User: What is the target, and where does the binder sit on it?

Reply: It is a DUF6944 family repetitive protein from Bacillales, possibly just one domain of it. The site is mostly helical, a hydrophobic surface bordered by acidic residues and a short loop. The partner is a 71-residue minibinder with three helices.

User: Here is the target: MDNRTKALVGSWIQAVGTTMSAISNTSLTIREEAFSSYLDLWGNVLQGTGNALVADSEEELSLDKWGNKIQSTGNLVNVVGFLADVSEEVETELNIKGNLIQSAGGSLSFADALNEDLTESSFYDIYGNLLQIIGNSMQGIAGIKELKSADGELINTIGGWIQAVGSILTLISTIKNV

And here is the starting binder: SQEEIMQKLASYVFDLTSPDTPAGRRFDRRLRRRFDRRFGRPRRFDRRPSPDASPDDRPLFELLAEFLDAL

Predicted structure:
Amino acid sequence: MDNRTKALVGSWIQAVGTTMSAISNTSLTIREEAFSSYLDLWGNVLQGTGNALVADSEEELSLDKWGNKIQSTGNLVNVVGFLADVSEEVETELNIKGNLIQSAGGSLSFADALNEDLTESSFYDIYGNLLQIIGNSMQGIAGIKELKSADGELINTIGGWIQAVGSILTLISTIKNV
Amino acid sequence: SQEEIMQKLASYVFDLTSPDTPAGRRFDRRLRRRFDRRFGRPRRFDRRPSPDASPDDRPLFELLAEFLDAL
């Protein structure tokens, strides 16, 4: 698969995965306990695969390549939280760390986008990465609230959808560049 | 490559979540227990020590280690 195809396919898979996770965290649409958990699990597997594929599409090391590698690592941490036989507290701690790792990776990609010449495409990259940083940080905050026995459900839902919109903007940027 | 490791992970997840296997039924029961704790009672985290890892999770942690080595 050539690098253009890797970037396009990776961006599509990443956007689908983030949208699946956003849906899974929306109580109005998902009330089935097992289905919600399976959907979020697969959302993170797809996000991580998409992010890894985008990173592999870039031949040279860059802030964006490292940003996508780190985002994929955050998705893998979330997957470990879902799959490993650990307490709810440890699962929540892993998901907090996974989301904050994703936010750190998104910050590198954001910095990379700011260094590009301003085009229609770079506009989508800048704001797409910014929204993903915000969304992932909100989901991290939601997890921290849950550890303190506070209700983080709404912040987690909104953060998930902000991340999904951000991922769609980065997908649009990739489509316009290919 | 990291994408190849993520493909191995996807295959592992697919097998683990398969309803026709003992592993898939154990995983499903664990998810259902978590739901009962989250939605059936006042929200409160279990503070008991958890295991760091189990033998059933070894393939998962091996994939994680392989992924981190590929960074």
């Amino acid at each position: 698969m050539d690098n253009r195809t890797k970037a396009l396919v990776g961006s599509w898979i990443q956007a689908v995965g983030t949208t699946m996770s956003a849906i899974s965290n929306t109580s109005l649409t998902i009330r089935e306990e097992a289905f919600s958990s399976y959907l979020d699990l697969w959302g993170n597997v797809l996000q991580g695969t998409g992010n890894a594929l985008v990173a592999d599409s870039e031949e040279e090391l860059s802030l964006d390549k490292w940003g996508n590698k780190i985002q994929s690592t955050g998705n893998l941490v979330n997957v470990v939280g879902f799959l490993a036989d650990v307490s709810e507290e440890v699962e929540t701690e892993l998901n907090i760390k996974g989301n904050l790792i994703q936010s750190a990776g998104g910050s590198l990609s954001f910095a990379d986008a700011l260094n590009e010449d301003l085009t229609e495409s770079s506009f989508y990259d800048i704001y797409g990465n910014l929204l993903q940083i915000i969304g992932n940080s909100m989901q991290g905050i939601a997890g921290i609230k849950e550890l303190k026995s506070a209700d983080g459900e709404l912040i987690n839902t909104i953060g998930g959808w902000i991340q999904a919109v951000g991922s769609i903007l980065t997908l649009i940027s990739t489509i316009k560049n290919v | 490559s990291q994408e190849e490791i993520m493909q191995k992970l996807a295959s592992y997840v697919f097998d683990l979540t398969s309803p026709d296997t003992p592993a898939g039924r154990r995983f499903d029961r664990r998810l259902r227990r978590r739901f009962d704790r989250r939605f059936g009672r006042p929200r409160r985290f279990d503070r008991r020590p958890s295991p760091d890892a189990s033998p059933d999770d070894r393939p998962l942690f091996e994939l994680l280690a392989e992924f981190l080595d590929a960074l």

How should I read the outcomes?

Reply: All structures and binding effects here come from computation, not measurement. Each variant carries swaps in the binder and is compared with the parent sequence, the best design up to that point.

User: What happens with Gln2Trp, Phe35Val and Leu60Tyr together?

Reply: The predicted effect is strongly negative. In the parent sequence, Gln2 rests on target Lys69, Phe35 on target Glu33, and Leu60 on target Val80, Leu83 and Ala84. The variant has no reliable pose. Tyrosine may be too large for that hydrophobic patch, but any of the swaps could be responsible.

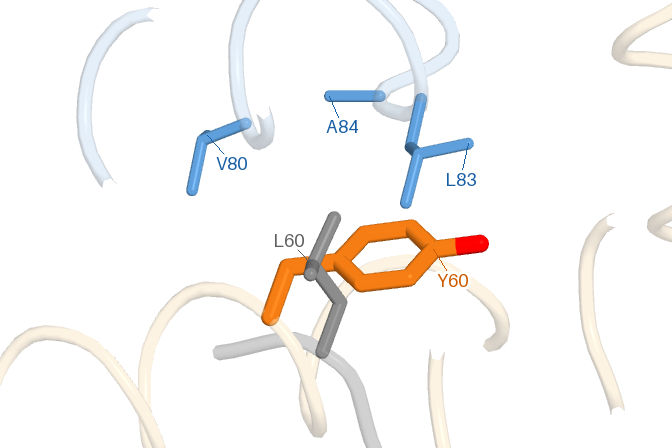
Leu60Tyr beside target Val80, Leu83 and Ala84, with the old side chain gray, the new one orange and target residues blue. The close-ups each come from a single predicted structure, whose polar contacts are dashed; some don't hold up in repeat predictions, and the text doesn't count them.

User: What about Asp28Leu with Arg32His?

Reply: This pair is expected to reduce affinity sharply. Binder Asp28 hydrogen-bonds to target Tyr38, while Arg32 only grazes target Glu33 and Ala34. Leucine cannot make that bond, which is a plausible cause, though the swaps are not separated and the new pose is too uncertain to inspect.

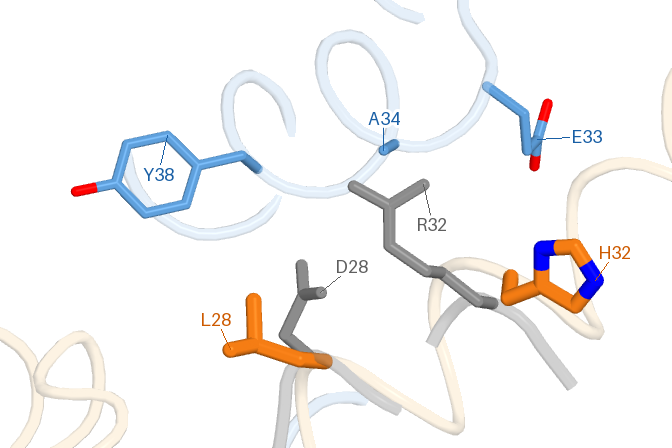
Asp28Leu and Arg32His with target Glu33, Ala34 and Tyr38.

User: And Arg30Leu with Phe35Asn?

Reply: The predicted effect is negative. Binder Arg30 hydrogen-bonds to the backbone of target Leu83 and lies against Asp85, whereas leucine merely brushes Asp85. Asn35 keeps the contact with target Glu33. Binder Arg34 also loses its bond to the backbone of target Val86, so weaker anchoring around that loop may contribute.

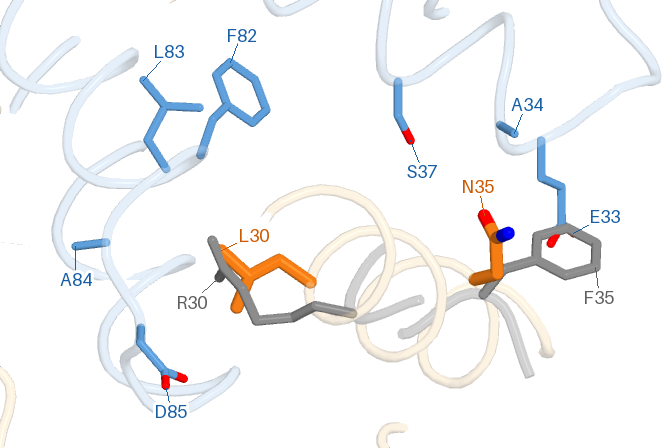
Phe35Asn and Arg30Leu near target Glu33, Leu83 and Asp85.

User: What does Arg34Phe do alone?

Reply: It is expected to reduce affinity greatly. Binder Arg34 forms a salt bridge with target Glu91 and hydrogen-bonds to the backbone of target Phe82, Ala84 and Val86. A phenyl ring offers neither the charge nor the donors, which probably explains why no dependable pose emerges.

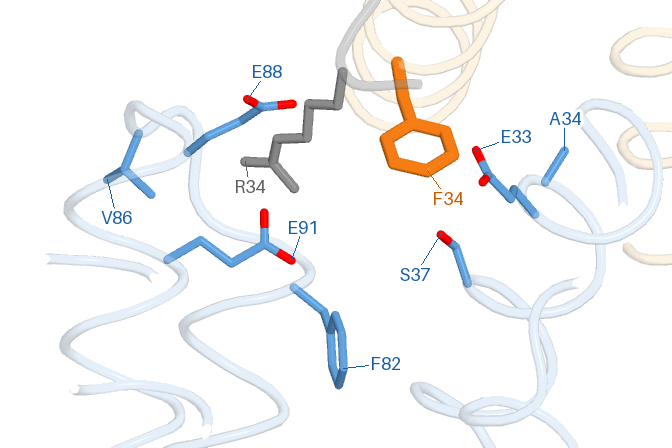
Arg34Phe with target Phe82, Val86, Glu88 and Glu91.

User: How does Val13Ala fare?

Reply: The predicted effect is neutral, so the parent sequence stays. Binder Val13 sits against target Leu41, Trp42 and Val45, while alanine touches Trp42 and Leu83. Binder Arg30 gains a bond to the backbone of target Phe82. The valine's extra bulk seems dispensable.

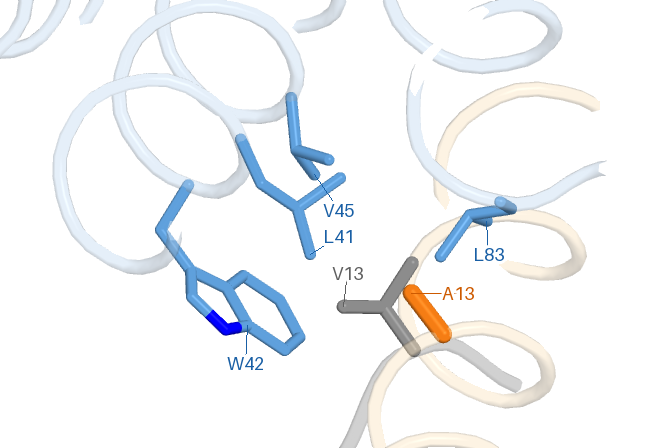
Val13Ala among target Leu41, Trp42, Val45 and Leu83.

User: And Ala10Leu?

Reply: This swap is expected to reduce affinity. Binder Ala10 hardly reaches target Trp42 and Val45, while leucine packs against Val45, and binder Glu3 gains a salt bridge with target Lys6. Those gains don't explain the result, though a larger side chain might crowd the helix's approach.

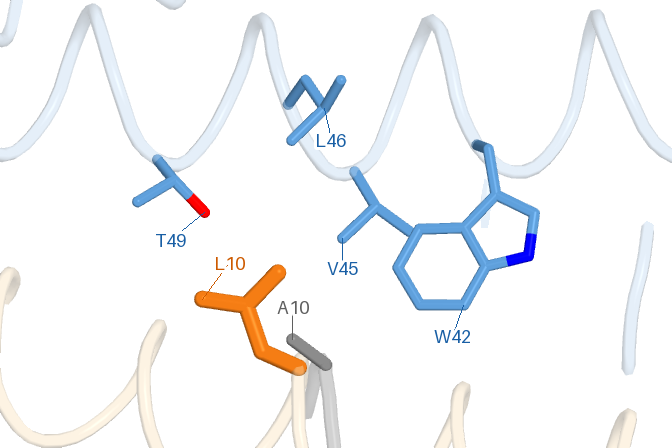
Ala10Leu beside target Trp42, Val45, Leu46 and Thr49.

User: What comes of Phe67Met?

Reply: The predicted effect is positive, and this variant becomes the parent sequence. Methionine, in the binder's third helix, covers the same target residues as phenylalanine: Ser72, Thr73 and Leu76. Its flexibility may let the binder settle better. Binder Met6 now reaches target Ala52, and binder Glu3 gains a salt bridge with target Lys6 and a backbone hydrogen bond to Asp56, although binder Arg30 leaves target Asp85.

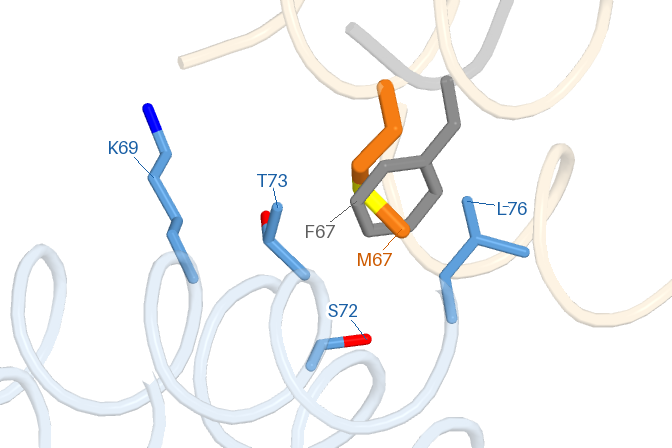
Phe67Met with target Lys69, Ser72, Thr73 and Leu76.

User: How about Arg34Ile?

Reply: The predicted effect is large and negative. Binder Arg34's salt bridge to target Glu91 gives way to simple packing on target Glu33, and binder Leu31 loses target Tyr38. As with phenylalanine, a nonpolar side chain appears ill suited to this acidic region.

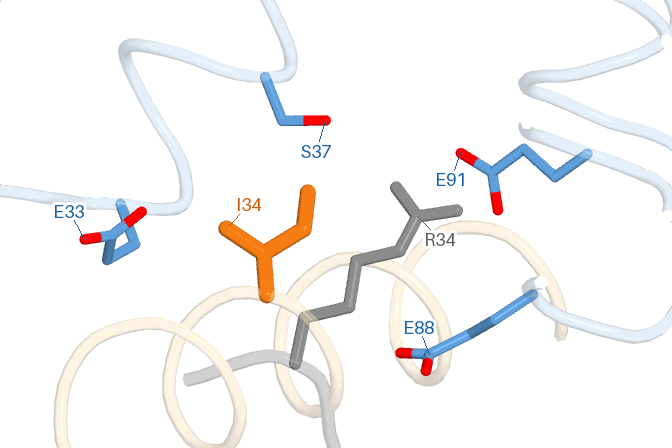
Arg34Ile near target Glu33, Ser37, Glu88 and Glu91.

User: What if Leu9Met, Val13Met and Leu71Phe are combined?

Reply: Together they are expected to reduce affinity substantially. In the parent sequence, Leu9 contacts target Leu76 and Val79, Val13 contacts target Leu41 and Trp42, and Leu71 contacts target Lys69. The replacements are hydrophobic too, so shape may be the difficulty, but without a trustworthy pose the cause stays open.

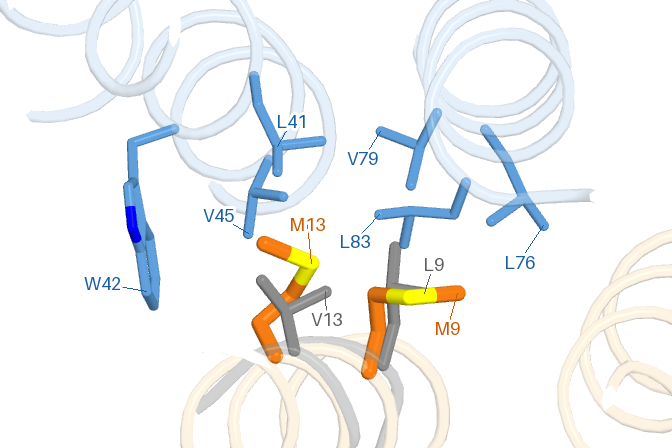
Val13Met and Leu9Met with target Leu41, Trp42, Leu76 and Val79.

User: And Val13Ala paired with Phe27Tyr?

Reply: This variant is expected to enhance affinity, and both swaps enter the parent sequence. Binder Ala13 keeps target Trp42, and Tyr27, in the second helix, keeps target Tyr38 and Leu83; both give up Leu41. Binder Met6 shifts from target Ala52 to Leu76, and Glu3 loses target Lys6. At the binder's tail, Ala70 gains a backbone hydrogen bond to target Lys69, and Leu71 reaches target Ile70. Val13Ala alone is neutral in the starting design, which hints at a role for tyrosine, but the backgrounds differ.

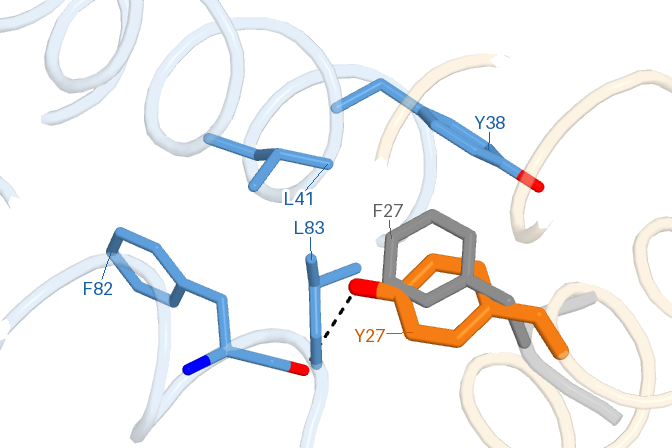
Phe27Tyr beside target Tyr38, Leu41, Phe82 and Leu83.

User: What about Tyr27Phe with Leu71Tyr?

Reply: Here the predicted effect is strongly negative. Binder Phe27 retains target Tyr38 and Leu83. Binder Tyr71 trades packing on target Ile70 for Trp66, still touches Lys69, and hydrogen-bonds to target Thr73 and the backbone of Lys69 and Ile70. However, binder Met6, Phe61 and Met67 lose target Leu76, Ala84 and Ser72, respectively. The new bonds may come at the expense of helix packing, though the reversion could also matter.

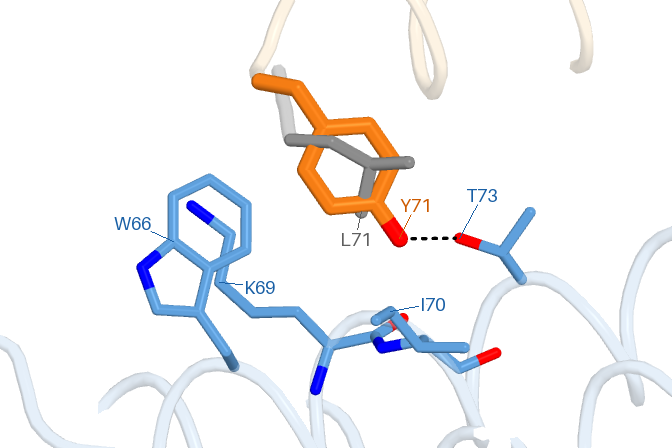
Leu71Tyr with target Trp66, Lys69, Ile70 and Thr73.

User: How do Gln2Pro, Glu3Ala and Leu16Glu do together?

Reply: Their predicted effect is positive, and all three join the parent sequence. Binder Pro2 keeps target Ala52 and Lys69. Binder Ala3 keeps target Leu53 and the backbone bond to Asp56, adds Ala52, and removes a negative charge beside that aspartate. Binder Glu16 gives up target Leu83, which binder Tyr12 picks up. Relief of charge repulsion is a reasonable guess, and proline often suits a helix's start, but no swap is isolated.

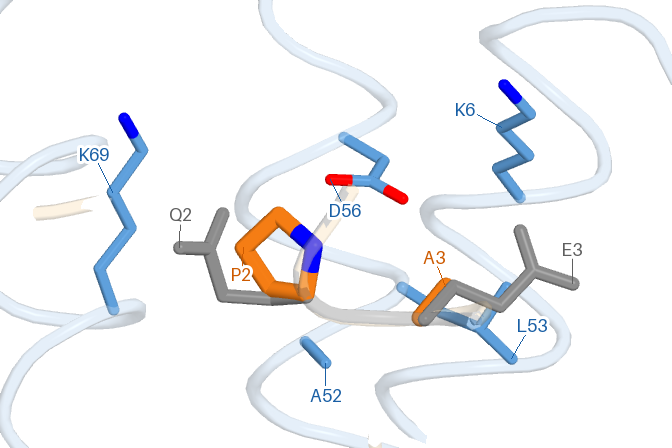
Glu3Ala and Gln2Pro near target Ala52, Leu53, Asp56 and Lys69.

User: What follows from Ala3Arg with Arg34Tyr?

Reply: A large reduction in affinity is expected. Binder Arg3 replaces the backbone bond to target Asp56 with a salt bridge, but Tyr34 loses the arginine's bridges to target Glu88 and Glu91 and finds no lasting contact. The bonds from binder Ser1 to target Asp56 and binder Asp28 to target Tyr38 also vanish. Given the other swaps at position 34, losing that arginine is the likelier cause.

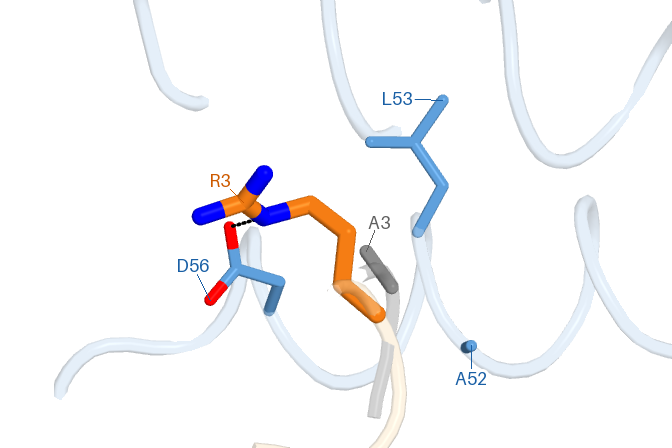
Ala3Arg beside target Ala52, Leu53 and Asp56.

User: And Thr17Leu, Phe35Arg and Arg47Tyr?

Reply: The predicted effect is negative. Binder Leu17 packs on target Leu41 and Leu83, which threonine only skims. But Arg35 scarcely touches target Ile30 and Glu33, where phenylalanine lies against Arg31 and Glu33. Tyr47, in a binder loop, forfeits the salt bridge to target Glu89. These losses may outweigh the added packing.

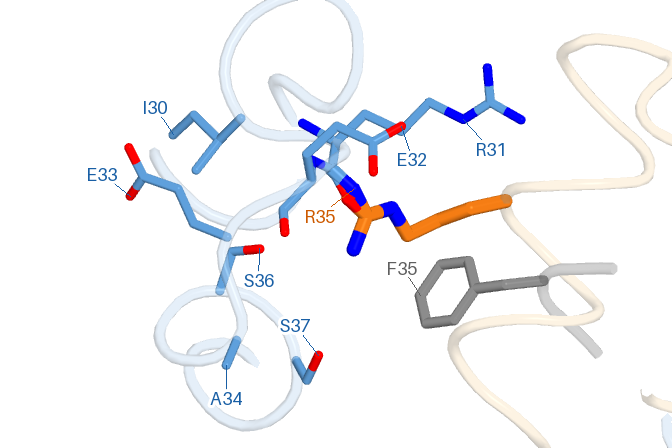
Phe35Arg with target Ile30, Arg31 and Glu33.

User: What about Tyr12Val, Asp28Arg and Asp46Ala?

Reply: This combination is expected to reduce affinity. Binder Val12 no longer reaches target Leu83, and Arg28 only brushes target Ala34 and Tyr38, losing the hydrogen bond to the latter. Ala46 drops faint contacts with target Ser87 and Glu88. Binder Leu31 and Leu60 also lose target Tyr38 and Val80, respectively. The first two swaps remove firmer contacts, so they seem the likelier causes.

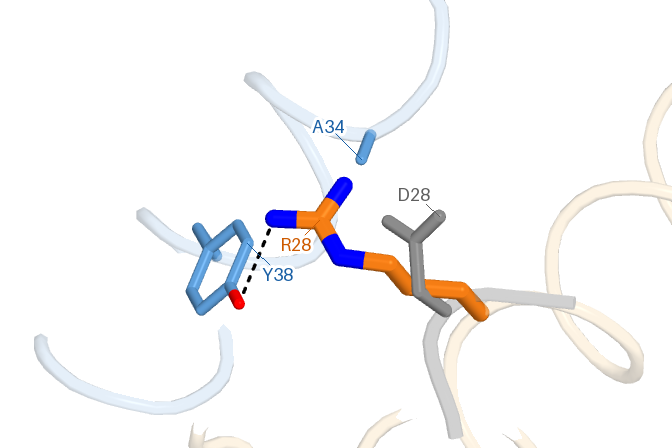
Asp28Arg beside target Ala34 and Tyr38.

User: How does Arg34Ile fare in the current parent sequence?

Reply: Its predicted effect is negative, though less severe than before. Binder Ile34 makes no stable target contact, so the salt bridges to target Glu88 and Glu91 disappear, as does binder Asp28's bond to target Tyr38. The interface still seems to depend on this arginine.

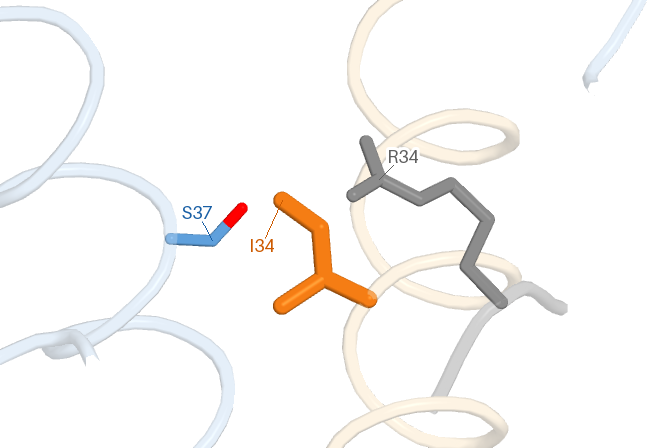
Arg34Ile near target Ser37, with the old binder laid onto the new pose.

User: And Ala10Lys, Leu31Phe and Pro49Lys?

Reply: They are expected to reduce affinity severely. In the parent sequence, Ala10 lies just within reach of target Trp42 and Val45, Leu31 fits against target Ala34, Ser37 and Tyr38, and Pro49 has no consistent target contact. Lysine facing a hydrophobic surface or a crowded phenylalanine could be at fault, but the pose is too uncertain to tell.

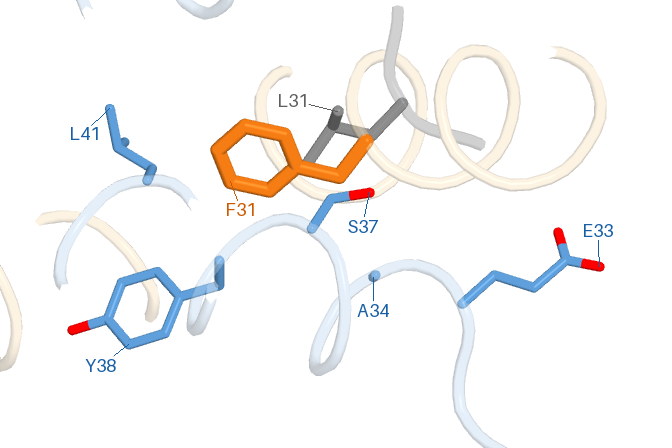
Leu31Phe among target Ala34, Ser37, Tyr38 and Leu41.

User: Which design is best overall?

Reply: It carries Gln2Pro, Glu3Ala, Val13Ala, Leu16Glu, Phe27Tyr and Phe67Met. It is predicted to bind far better than the start, with a confidently modelled interface.

Its sequence is: SPAEIMQKLASYAFDETSPDTPAGRRYDRRLRRRFDRRFGRPRRFDRRPSPDASPDDRPLFELLAEMLDAL

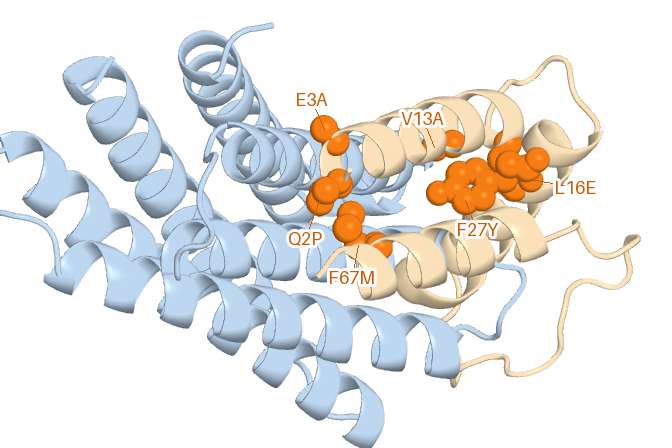
The whole final complex, with the target pale blue, the binder pale orange and side chains that differ from the start as orange spheres.

User: So what does this target want from a binder?

Reply: Most clearly, the predictions favor arginine at binder position 34, facing target Glu88 and Glu91. Every variant replacing it fares worse. Binder Arg37 and Arg47 add salt bridges to that acidic edge, Arg30 bonds to the nearby target backbone, and Asp28 bonds to target Tyr38, though none of these is tested alone.

Across the hydrophobic surface, the predictions favor fit over bulk. Binder Met6, Leu9, Tyr12 and Phe14 in the first helix, Tyr27, Leu31 and Phe35 in the second, and Leu60, Phe61 and Leu64 in the third supply much of the packing. Methionine is preferred to phenylalanine at position 67, and alanine suffices at 13. The best design also has a small, uncharged residue at position 3, beside target Asp56.

The predictions argue against enlarging binder Ala10 or removing the charge at 34. They also caution against bulky aromatics at binder positions 31, 60 and 71, although those appear only alongside other swaps.